Side chain swaps in a minibinder against a Tannerella VCBS repeat-containing protein

The target is a VCBS repeat-containing protein from Tannerella.

Target sequence: MAAQTARLPKDAASARDFAPDGWHVYFTAKGDLNKDGLADIAFVIENDDSGKRVLAIAFGKKGGYRLQGQDGGRFITPDGNTDAFVDMNINADGVLTVKFLLPGNPGYNYDDRFGFRYQNNQFELVGWERRARSIENDRVHEFTSVSYTFKKIVYEDRRMKSETRQKAFHYKRMKTLGEIVPGRFEISYDDV

Starting binder sequence: MSDFSSNSALNGERFPWASSDDEDFDFFRRAIRRLREQGGLSDKEIQRIARAELQQYDAEQAA

Structure prediction before any mutation:
């Protein structure tokens, strides 16, 4: 299977210098992902003609950055006329958080967050969070939060004033940035 | 037996990547509504402008 988007150079001085001809930088976030004390970047480039996007990550070094990873082209690219991407950031703990406002079940939008950490030489999904928000009144009706680090799921149904629920789950393997499609992401429990 | 249990201690736990609020989503949502109410912009233009405003807002809060 050939999954291909833009070919990016291995080294560059900036996010702009990673972008091939015909692509432009759409979004950039800075922070220390590999915990070496140098600022790293996560950036999105967008094709000028097609609107295809790539999310790429490069680690800081003297004189610039070295490319460390990129998505498969389905994580950050808009689906039809709906552009779900909100923003992304890198926090002080080295977690890249990417945020989407997705269409949900009828009457709802989903506020989704995906958290990634560089570990085991890959960008592993360490967390996923969904708030199912009513279009009618902007209130969160359901909240789901998954930690792959702690192997726990937290769920709240806020319409019923029910207790916060939590569940441990069987750890299969860490998913990576290249494996995620935000509108189709589901928690998998196949191994339980 | 349900695998879920009630645990108030977990409710106070912060995951390393998690935020305690939805400010970015609320800001983005409000910006989209405002831009849509203005008229004359496509959905792609509205989202692009709203995202740029959010990015500027977040940069100002960090300063």
């Amino acid at each position: 299977m050939a999954a291909q988007t833009a070919r990016l150079p291995k080294d560059a001085a900036s996010a702009r210098d990673f972008a091939p001809d015909g692509w432009h930088v759409y979004f950039t976030a800075k922070g220390d992902l590999n915990k070496d004390g140098l600022a790293d970047i996560a950036f999105v480039i967008e094709n000028d003609d097609s609107g295809k996007r790539v999310l790429a990550i490069a680690f800081g070094k003297k004189g610039g950055y070295r490319l460390q990873g990129q998505d498969g082209g389905r994580f950050i690219t808009p689906d039809g006329n709906t552009d779900a991407f909100v923003d992304m950031n890198i926090n002080a703990d080295g977690v890249l958080t990417v945020k989407f406002l997705l269409p949900g079940n009828p009457g709802y939008n989903y506020d989704d967050r995906f958290g990634f950490r560089y570990q085991n030489n890959q960008f592993e999904l360490v967390g996923w969070e969904r708030r199912a928000r009513s279009i009618e009144n902007d209130r969160v009706h359901e909240f789901t939060s998954v930690s792959y680090t702690f192997k726990k799921i937290v769920y709240e149904d806020r319409r019923m004033k029910s207790e916060t629920r939590q569940k441990a789950f069987h750890y299969k393997r860490m998913k990576t940035l290249g494996e995620i499609v935000p509108g189709r992401f589901e928690i998998s429990y196949d191994d339980v | 037996m349900s695998d879920f249990s009630s645990n108030s201690a977990l409710n106070g736990e912060r995951f390393p990547w998690a935020s305690s609020d939805d400010e970015d989503f609320d800001f983005f949502r409000r910006a989209i509504r405002r831009l849509r109410e203005q008229g004359g912009l496509s959905d792609k233009e509205i989202q692009r402008i709203a995202r740029a405003e959010l990015q500027q807002y977040d940069a100002e809060q960090a300063a």

All structures and outcomes here are computed rather than measured, so real binding may differ.

What happens when the binder takes F25E and Q47N together? F25, in its second helix, rests against target V86, K99, L101, D111 and R113, while Q47, in the third helix, hydrogen bonds to the backbone of target D83. The pair ranks lower than the start, which remains the working design. The prediction cannot place this variant reliably. A carboxylate may be a poor substitute for a ring beside nonpolar side chains and acidic D111, but the two swaps are not separated.

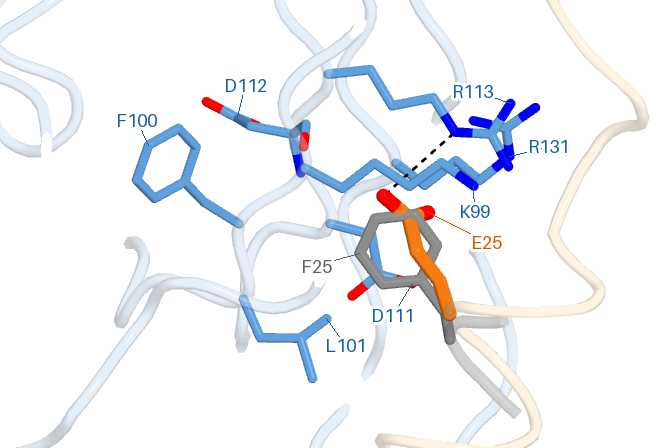
Binder swap F25E, with the old side chain in gray, the new one in orange and target residues including K99, L101, D111 and R113 in blue. Throughout, dashed lines are the polar contacts of just the one model drawn; only those that persist from model to model count as bonds in the text.

How does W17V fare? Binder W17 sits in a loop and lies across the target's strands at V95, R113, G115 and V126 through E129. The swap is predicted to be neutral and is not kept. Valine only grazes target E129, and the binder shifts, bringing its F15 against target G127 and losing the hydrogen bond from its S19 backbone to target R113. Tryptophan may contribute less than its broad contact suggests, or the shift may compensate.

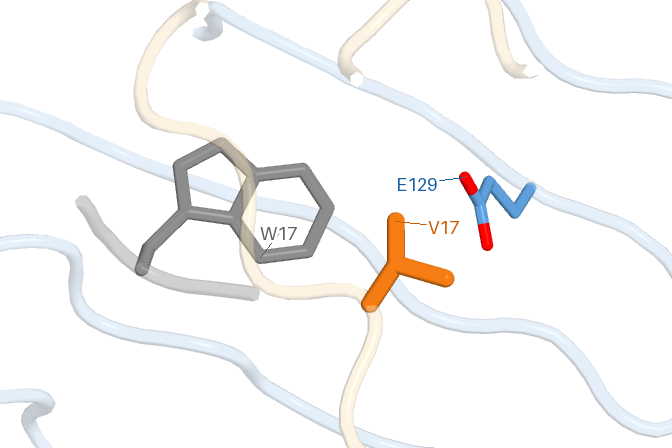
Binder swap W17V beside target E129, with the old binder overlaid on the new pose.

What about D3V with F25M? Binder D3, in the N-terminal loop, touches target K167, and binder F25 covers the patch around target V86 and K99. This variant comes out behind in the prediction and is dropped. Its placement is too uncertain for contacts to explain why, and this round alone cannot assign the loss to either swap.

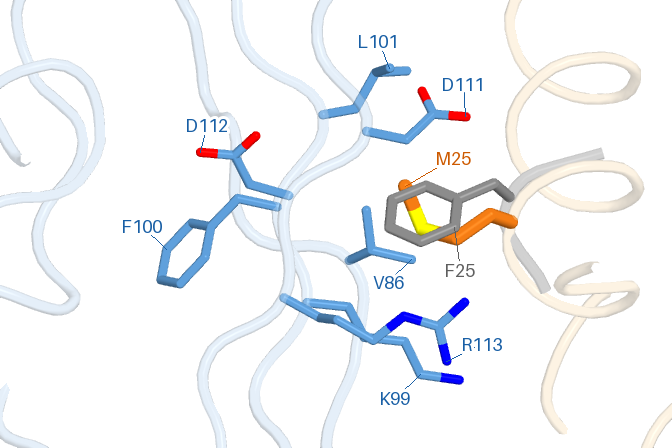
Binder swap F25M with target residues including V86, K99, L101 and D111.

Does shortening an acidic side chain, as in E13D, matter? E13, in the binder's first helix, only brushes target F150. The ranking is about the same, so glutamate stays. Aspartate finds no lasting partner, and binder D22 trades a salt bridge with target R131 for one with K99. There was probably little to lose at position 13 in this pose.

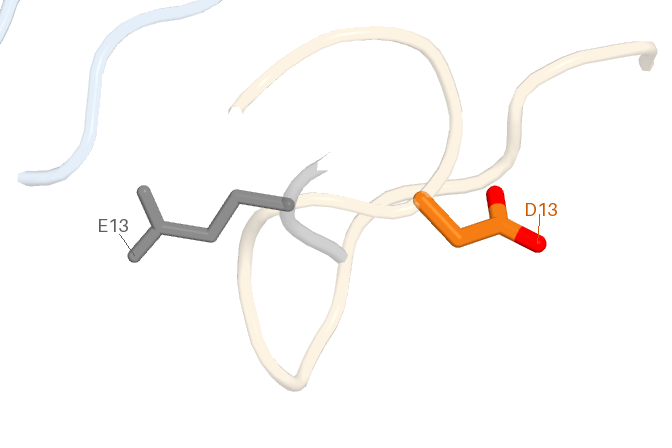
Binder swap E13D, with the old binder overlaid on the new pose and no target residue near enough to draw.

What does W17F do? The binder's tryptophan spans target V95, R113, G115 and V126 through E129. Predicted affinity is far higher, and this becomes the working design. Phenylalanine keeps much of that patch, leaving target V95 and V126 for T97 and F114. Elsewhere, binder E13 gains a salt bridge to target K152 and binder R14 reaches target F143, although binder S19 loses its backbone hydrogen bond. Glycines lack side chains, so target G115 and G127 plausibly form a shallow hollow that a single ring fits better than a bulky indole or a short valine.

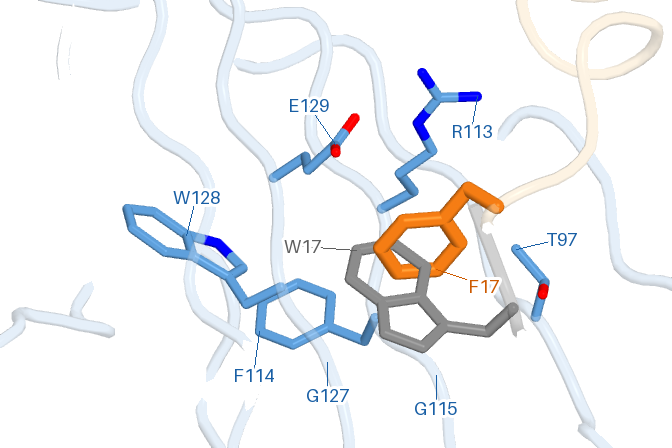
Binder swap W17F with target T97, R113, F114, G115 and G127 through E129.

How do F4Y and D21L perform together? Binder F4, in the N-terminal loop, lies against target I153 and R165 through K167. Binder D21, in the second helix, hydrogen bonds to target N89 and forms salt bridges with K99 and R113. The pair is predicted to destabilize the complex strongly and is discarded. In a shifted pose, tyrosine has no consistent contact, and leucine touches target R113 and R131 but cannot pair with their charges. The lost loop packing, the lost polar bonds or both could be responsible.

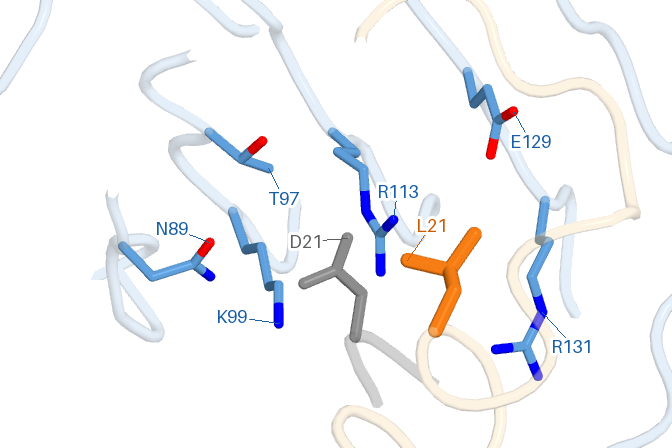
Binder swap D21L with target residues including N89, K99, R113 and R131.

What follows from F25K plus R51H? Binder F25 now contacts target V86, K99, F100 and D111. Binder R51, in the third helix, lies against target Y26, F27, F85 and V86, with a salt bridge to D83 and hydrogen bonds to Y26 and nearby backbone. The variant ranks far lower and is not kept. No dependable pose emerges. Lysine beside target K99 might bring repulsion as well as poorer packing, though the histidine's share is unknown.

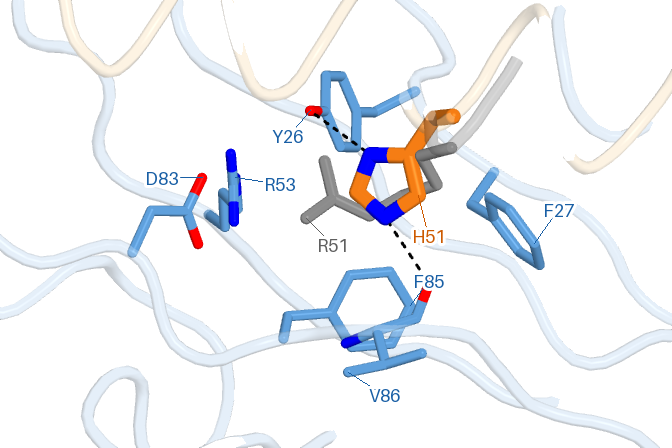
Binder swap R51H with target Y26, F27, R53, D83, F85 and V86.

Where does S6H with Q47R land? Binder S6, in the N-terminal loop, hydrogen bonds to target E163, and binder Q47 to the backbone of target D83. The pair comes out ahead in the prediction, and both swaps join the working design. Histidine holds no regular contact, while arginine keeps the glutamine's backbone bond and packing. A positive charge near acidic D83 may help, but the contacts show no clear cause, and neither swap can be credited alone.

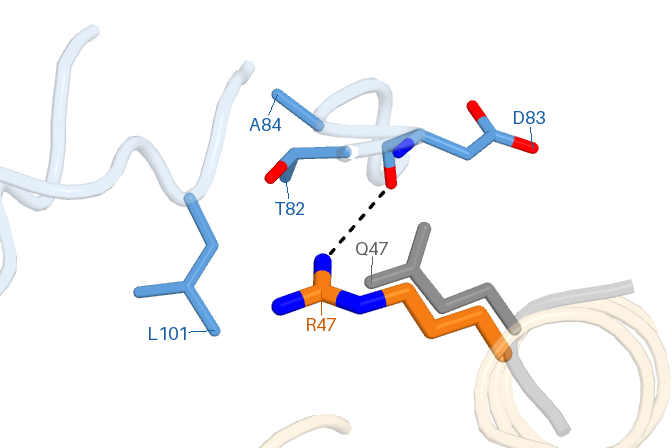
Binder swap Q47R with target T82, D83, A84 and L101.

What if two arginines become aromatic, through R14W and R29Y? Binder loop residue R14 forms a salt bridge with target E129 and leans on F143 and V154. Binder R29, in the second helix, pairs with target D111 and lies alongside R133. The change is predicted to be highly deleterious, so both arginines stay. Tryptophan only skims target S147, while tyrosine meets L101 and R133 and hydrogen bonds to D138. The binder also moves, taking its F15 off target V95, V126 and G127. The arginines' salt bridges may help hold it in register.

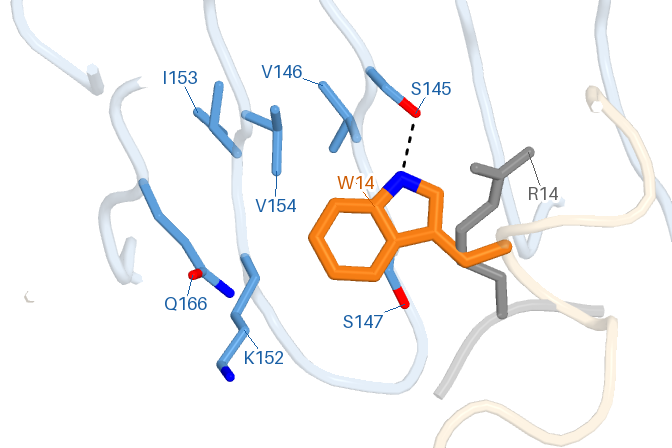
Binder swap R14W near target residues including S147, K152 and V154, with the old binder overlaid on the new pose.

How does leucine compare with phenylalanine in F17L? The binder's ring covers target T97, R113 through G115 and G127 through E129. Leucine ranks lower, and F17 stays. The new side chain still reaches target T97, R113, W128 and E129 but misses F114 and both glycines, and the pose shifts. A flat ring likely settles against this stretch of backbone more closely than a branched side chain can.

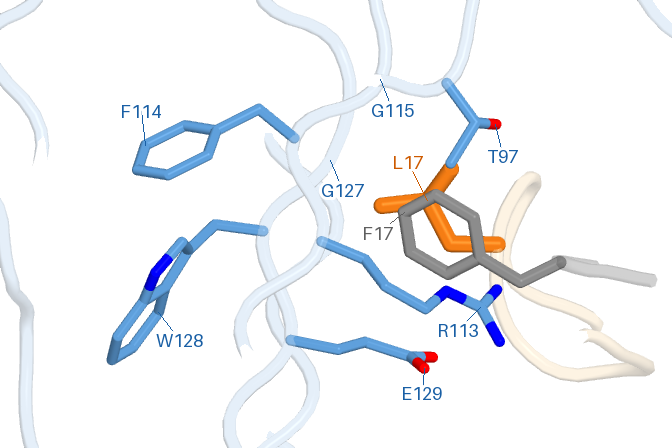
Binder swap F17L with target residues including T97, R113, G115 and G127.

What is the effect of E13L with R51M? Binder E13 sits loosely near target K152, Q166 and their neighbors, while binder R51 engages target Y26, F27, D83, F85 and V86. Predicted affinity is much lower, and neither swap is carried forward. Leucine touches target K152 and Q166, and methionine retains only Y26 and F85. Removing the acid near K152 or thinning the contacts at position 51 could each contribute, and the round does not distinguish them.

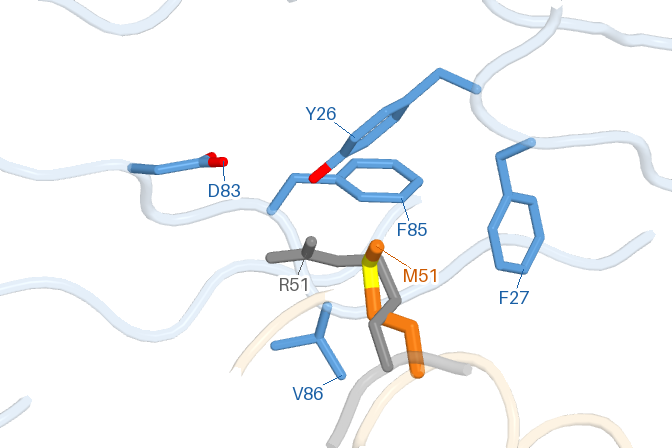
Binder swap R51M with target Y26, F27, D83, F85 and V86.

How does R29Q play out? Binder R29 has a salt bridge to target D111 but also sits close to the positive R133. The swap is predicted to destabilize the complex and is set aside. Glutamine still touches target R133 and hydrogen bonds to D138, and binder D26 gains salt bridges to target R131 and R133. However, the D111 pairing is gone, and binder F25 leaves target V86. Arginine's attraction to D111 apparently outweighs the cost of its positive neighbor.

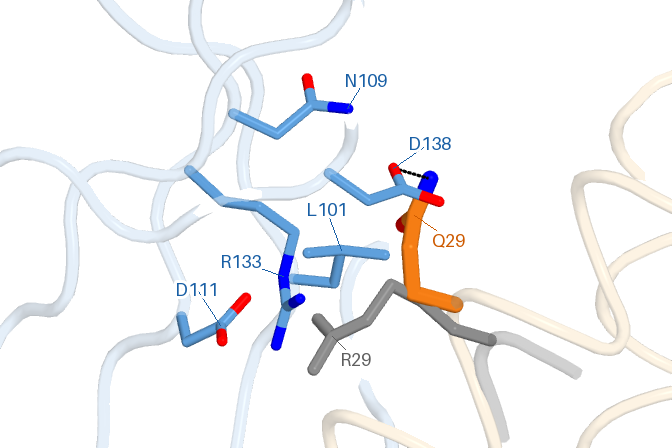
Binder swap R29Q with target L101, N109, D111, R133 and D138.

What does R51V do by itself? Binder R51 stretches over target Y26, F27, F85 and V86, hydrogen bonds to Y26 and the F85 backbone, and pairs with D83, all close to the positive R53. The swap is predicted to be beneficial and enters the working design. Valine gives up the polar bonds but stays against target Y26, F27 and F85, and binder R47 gains packing and a backbone hydrogen bond at target A84. A compact nonpolar group may suit this aromatic cluster while avoiding repulsion from R53. Methionine also removed the charge, but it missed F27 and came with another swap.

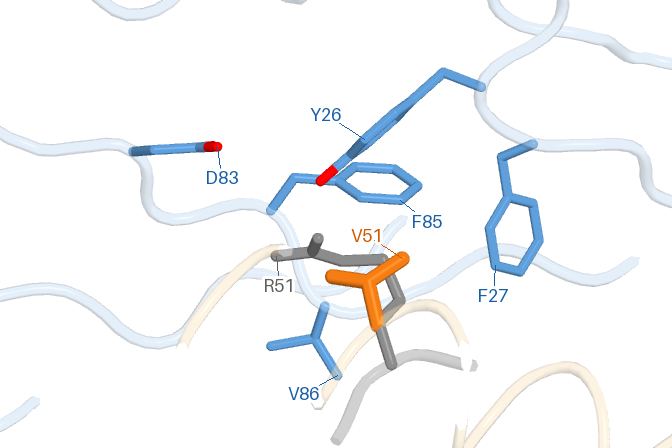
Binder swap R51V with target Y26, F27, D83, F85 and V86.

And what of F25M on its own? Binder F25 currently touches target V86, K99, F100, D111 and R113. Predicted affinity is essentially unchanged, so phenylalanine remains. Methionine keeps target V86, K99 and D111 and adds L101, suggesting that nonpolar bulk matters more here than aromaticity. That casts suspicion on D3V in the earlier pairing, although the working design has changed since then.

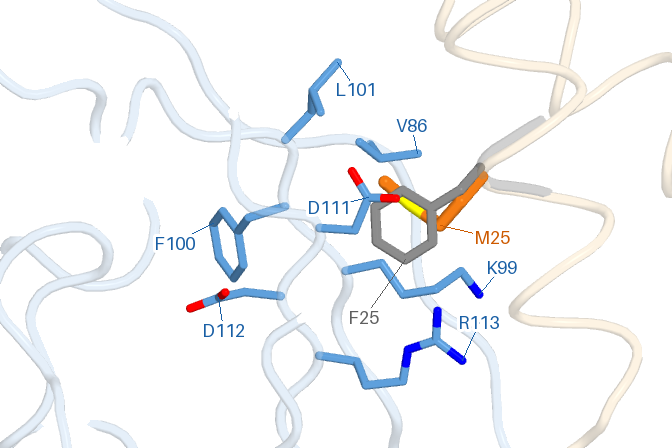
Binder swap F25M with target residues including V86, K99, F100, L101 and D111.

How does F28I combined with V51T rank? Binder F28, in the second helix, rests on target V86 and L101, and binder V51 on target Y26, F27 and F85. The pair comes out behind in the prediction and is not adopted. Isoleucine reaches only V86, while threonine hydrogen bonds to Y26 but loses F27 and F85. Reduced nonpolar packing at either site or both is the likely cost, and binder R47 also loses its bonds to the target backbone at A84 and L101.

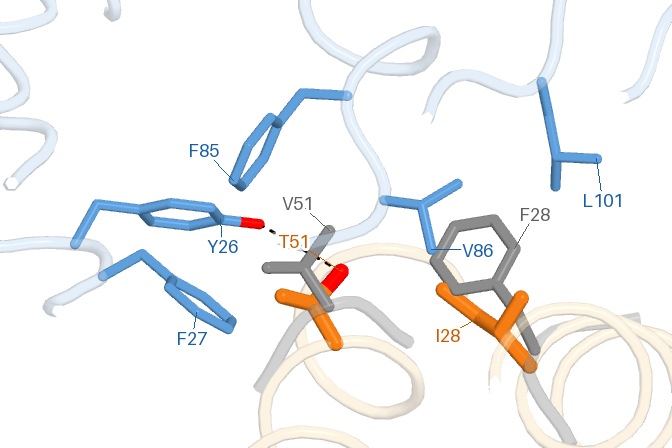
Binder swaps V51T and F28I with target Y26, F27, F85, V86 and L101.

What does reversing a charge with E13K bring? Binder E13 now lies against target K152 and hydrogen bonds to Q166. The swap is predicted to be deleterious, and glutamate is retained. Lysine makes no persistent contact, and the neighboring binder loop rearranges, with P16 replacing F15 against target G127. Repulsion from target K152 is a reasonable explanation, consistent with aspartate having been tolerated in the starting design.

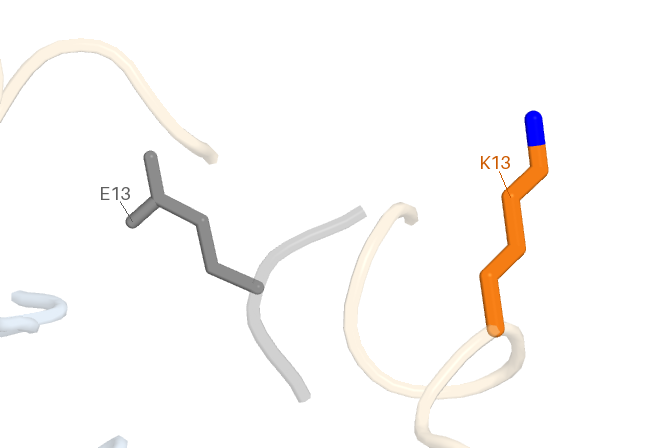
Binder swap E13K, with the old binder overlaid on the new pose and no target residue close enough to show.

Which design ranks highest overall? It carries S6H, W17F, Q47R and R51V, ranks far higher than the start and has a confidently predicted interface.

Final binder sequence: MSDFSHNSALNGERFPFASSDDEDFDFFRRAIRRLREQGGLSDKEIRRIAVAELQQYDAEQAA

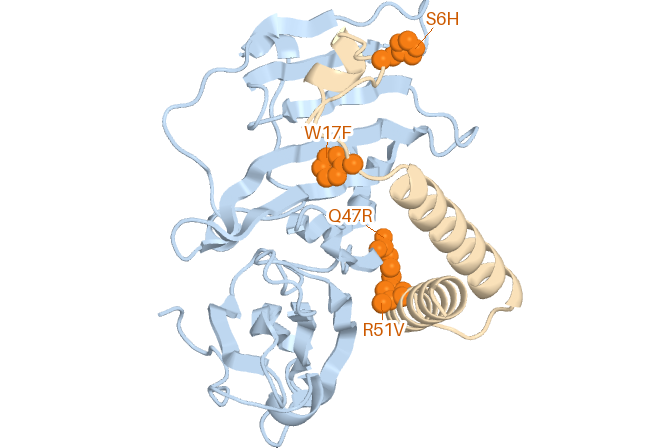
The whole final complex, with the target in pale blue, the binder in pale orange and the side chains changed by S6H, W17F, Q47R and R51V as orange spheres.

So what does this target want from a binder? The predictions favor nonpolar side chains sized to their sites. The clearest case is phenylalanine at binder position 17, over target G115 and G127, where it outranks tryptophan, valine and leucine. Binder position 25 accepts phenylalanine or methionine beside target V86 and K99, with binder F28 covering target V86 and L101 next to it. At binder position 51, valine is favored over arginine against target Y26, F27 and F85, despite making fewer polar bonds.

Around these sites, the predictions favor complementary charges. Single swaps support arginine at binder position 29, near target D111, and an acid at 13, near target K152. Evidence from paired swaps is less direct but points to keeping binder R14 by target E129, binder D21 by target K99 and R113, and binder R47 along the target's D83 and A84 loop. The predictions argue against lysine at binder position 13 and glutamine at 29 and, less certainly, against a charge at 25 or giving up nonpolar contact at 28 and 51.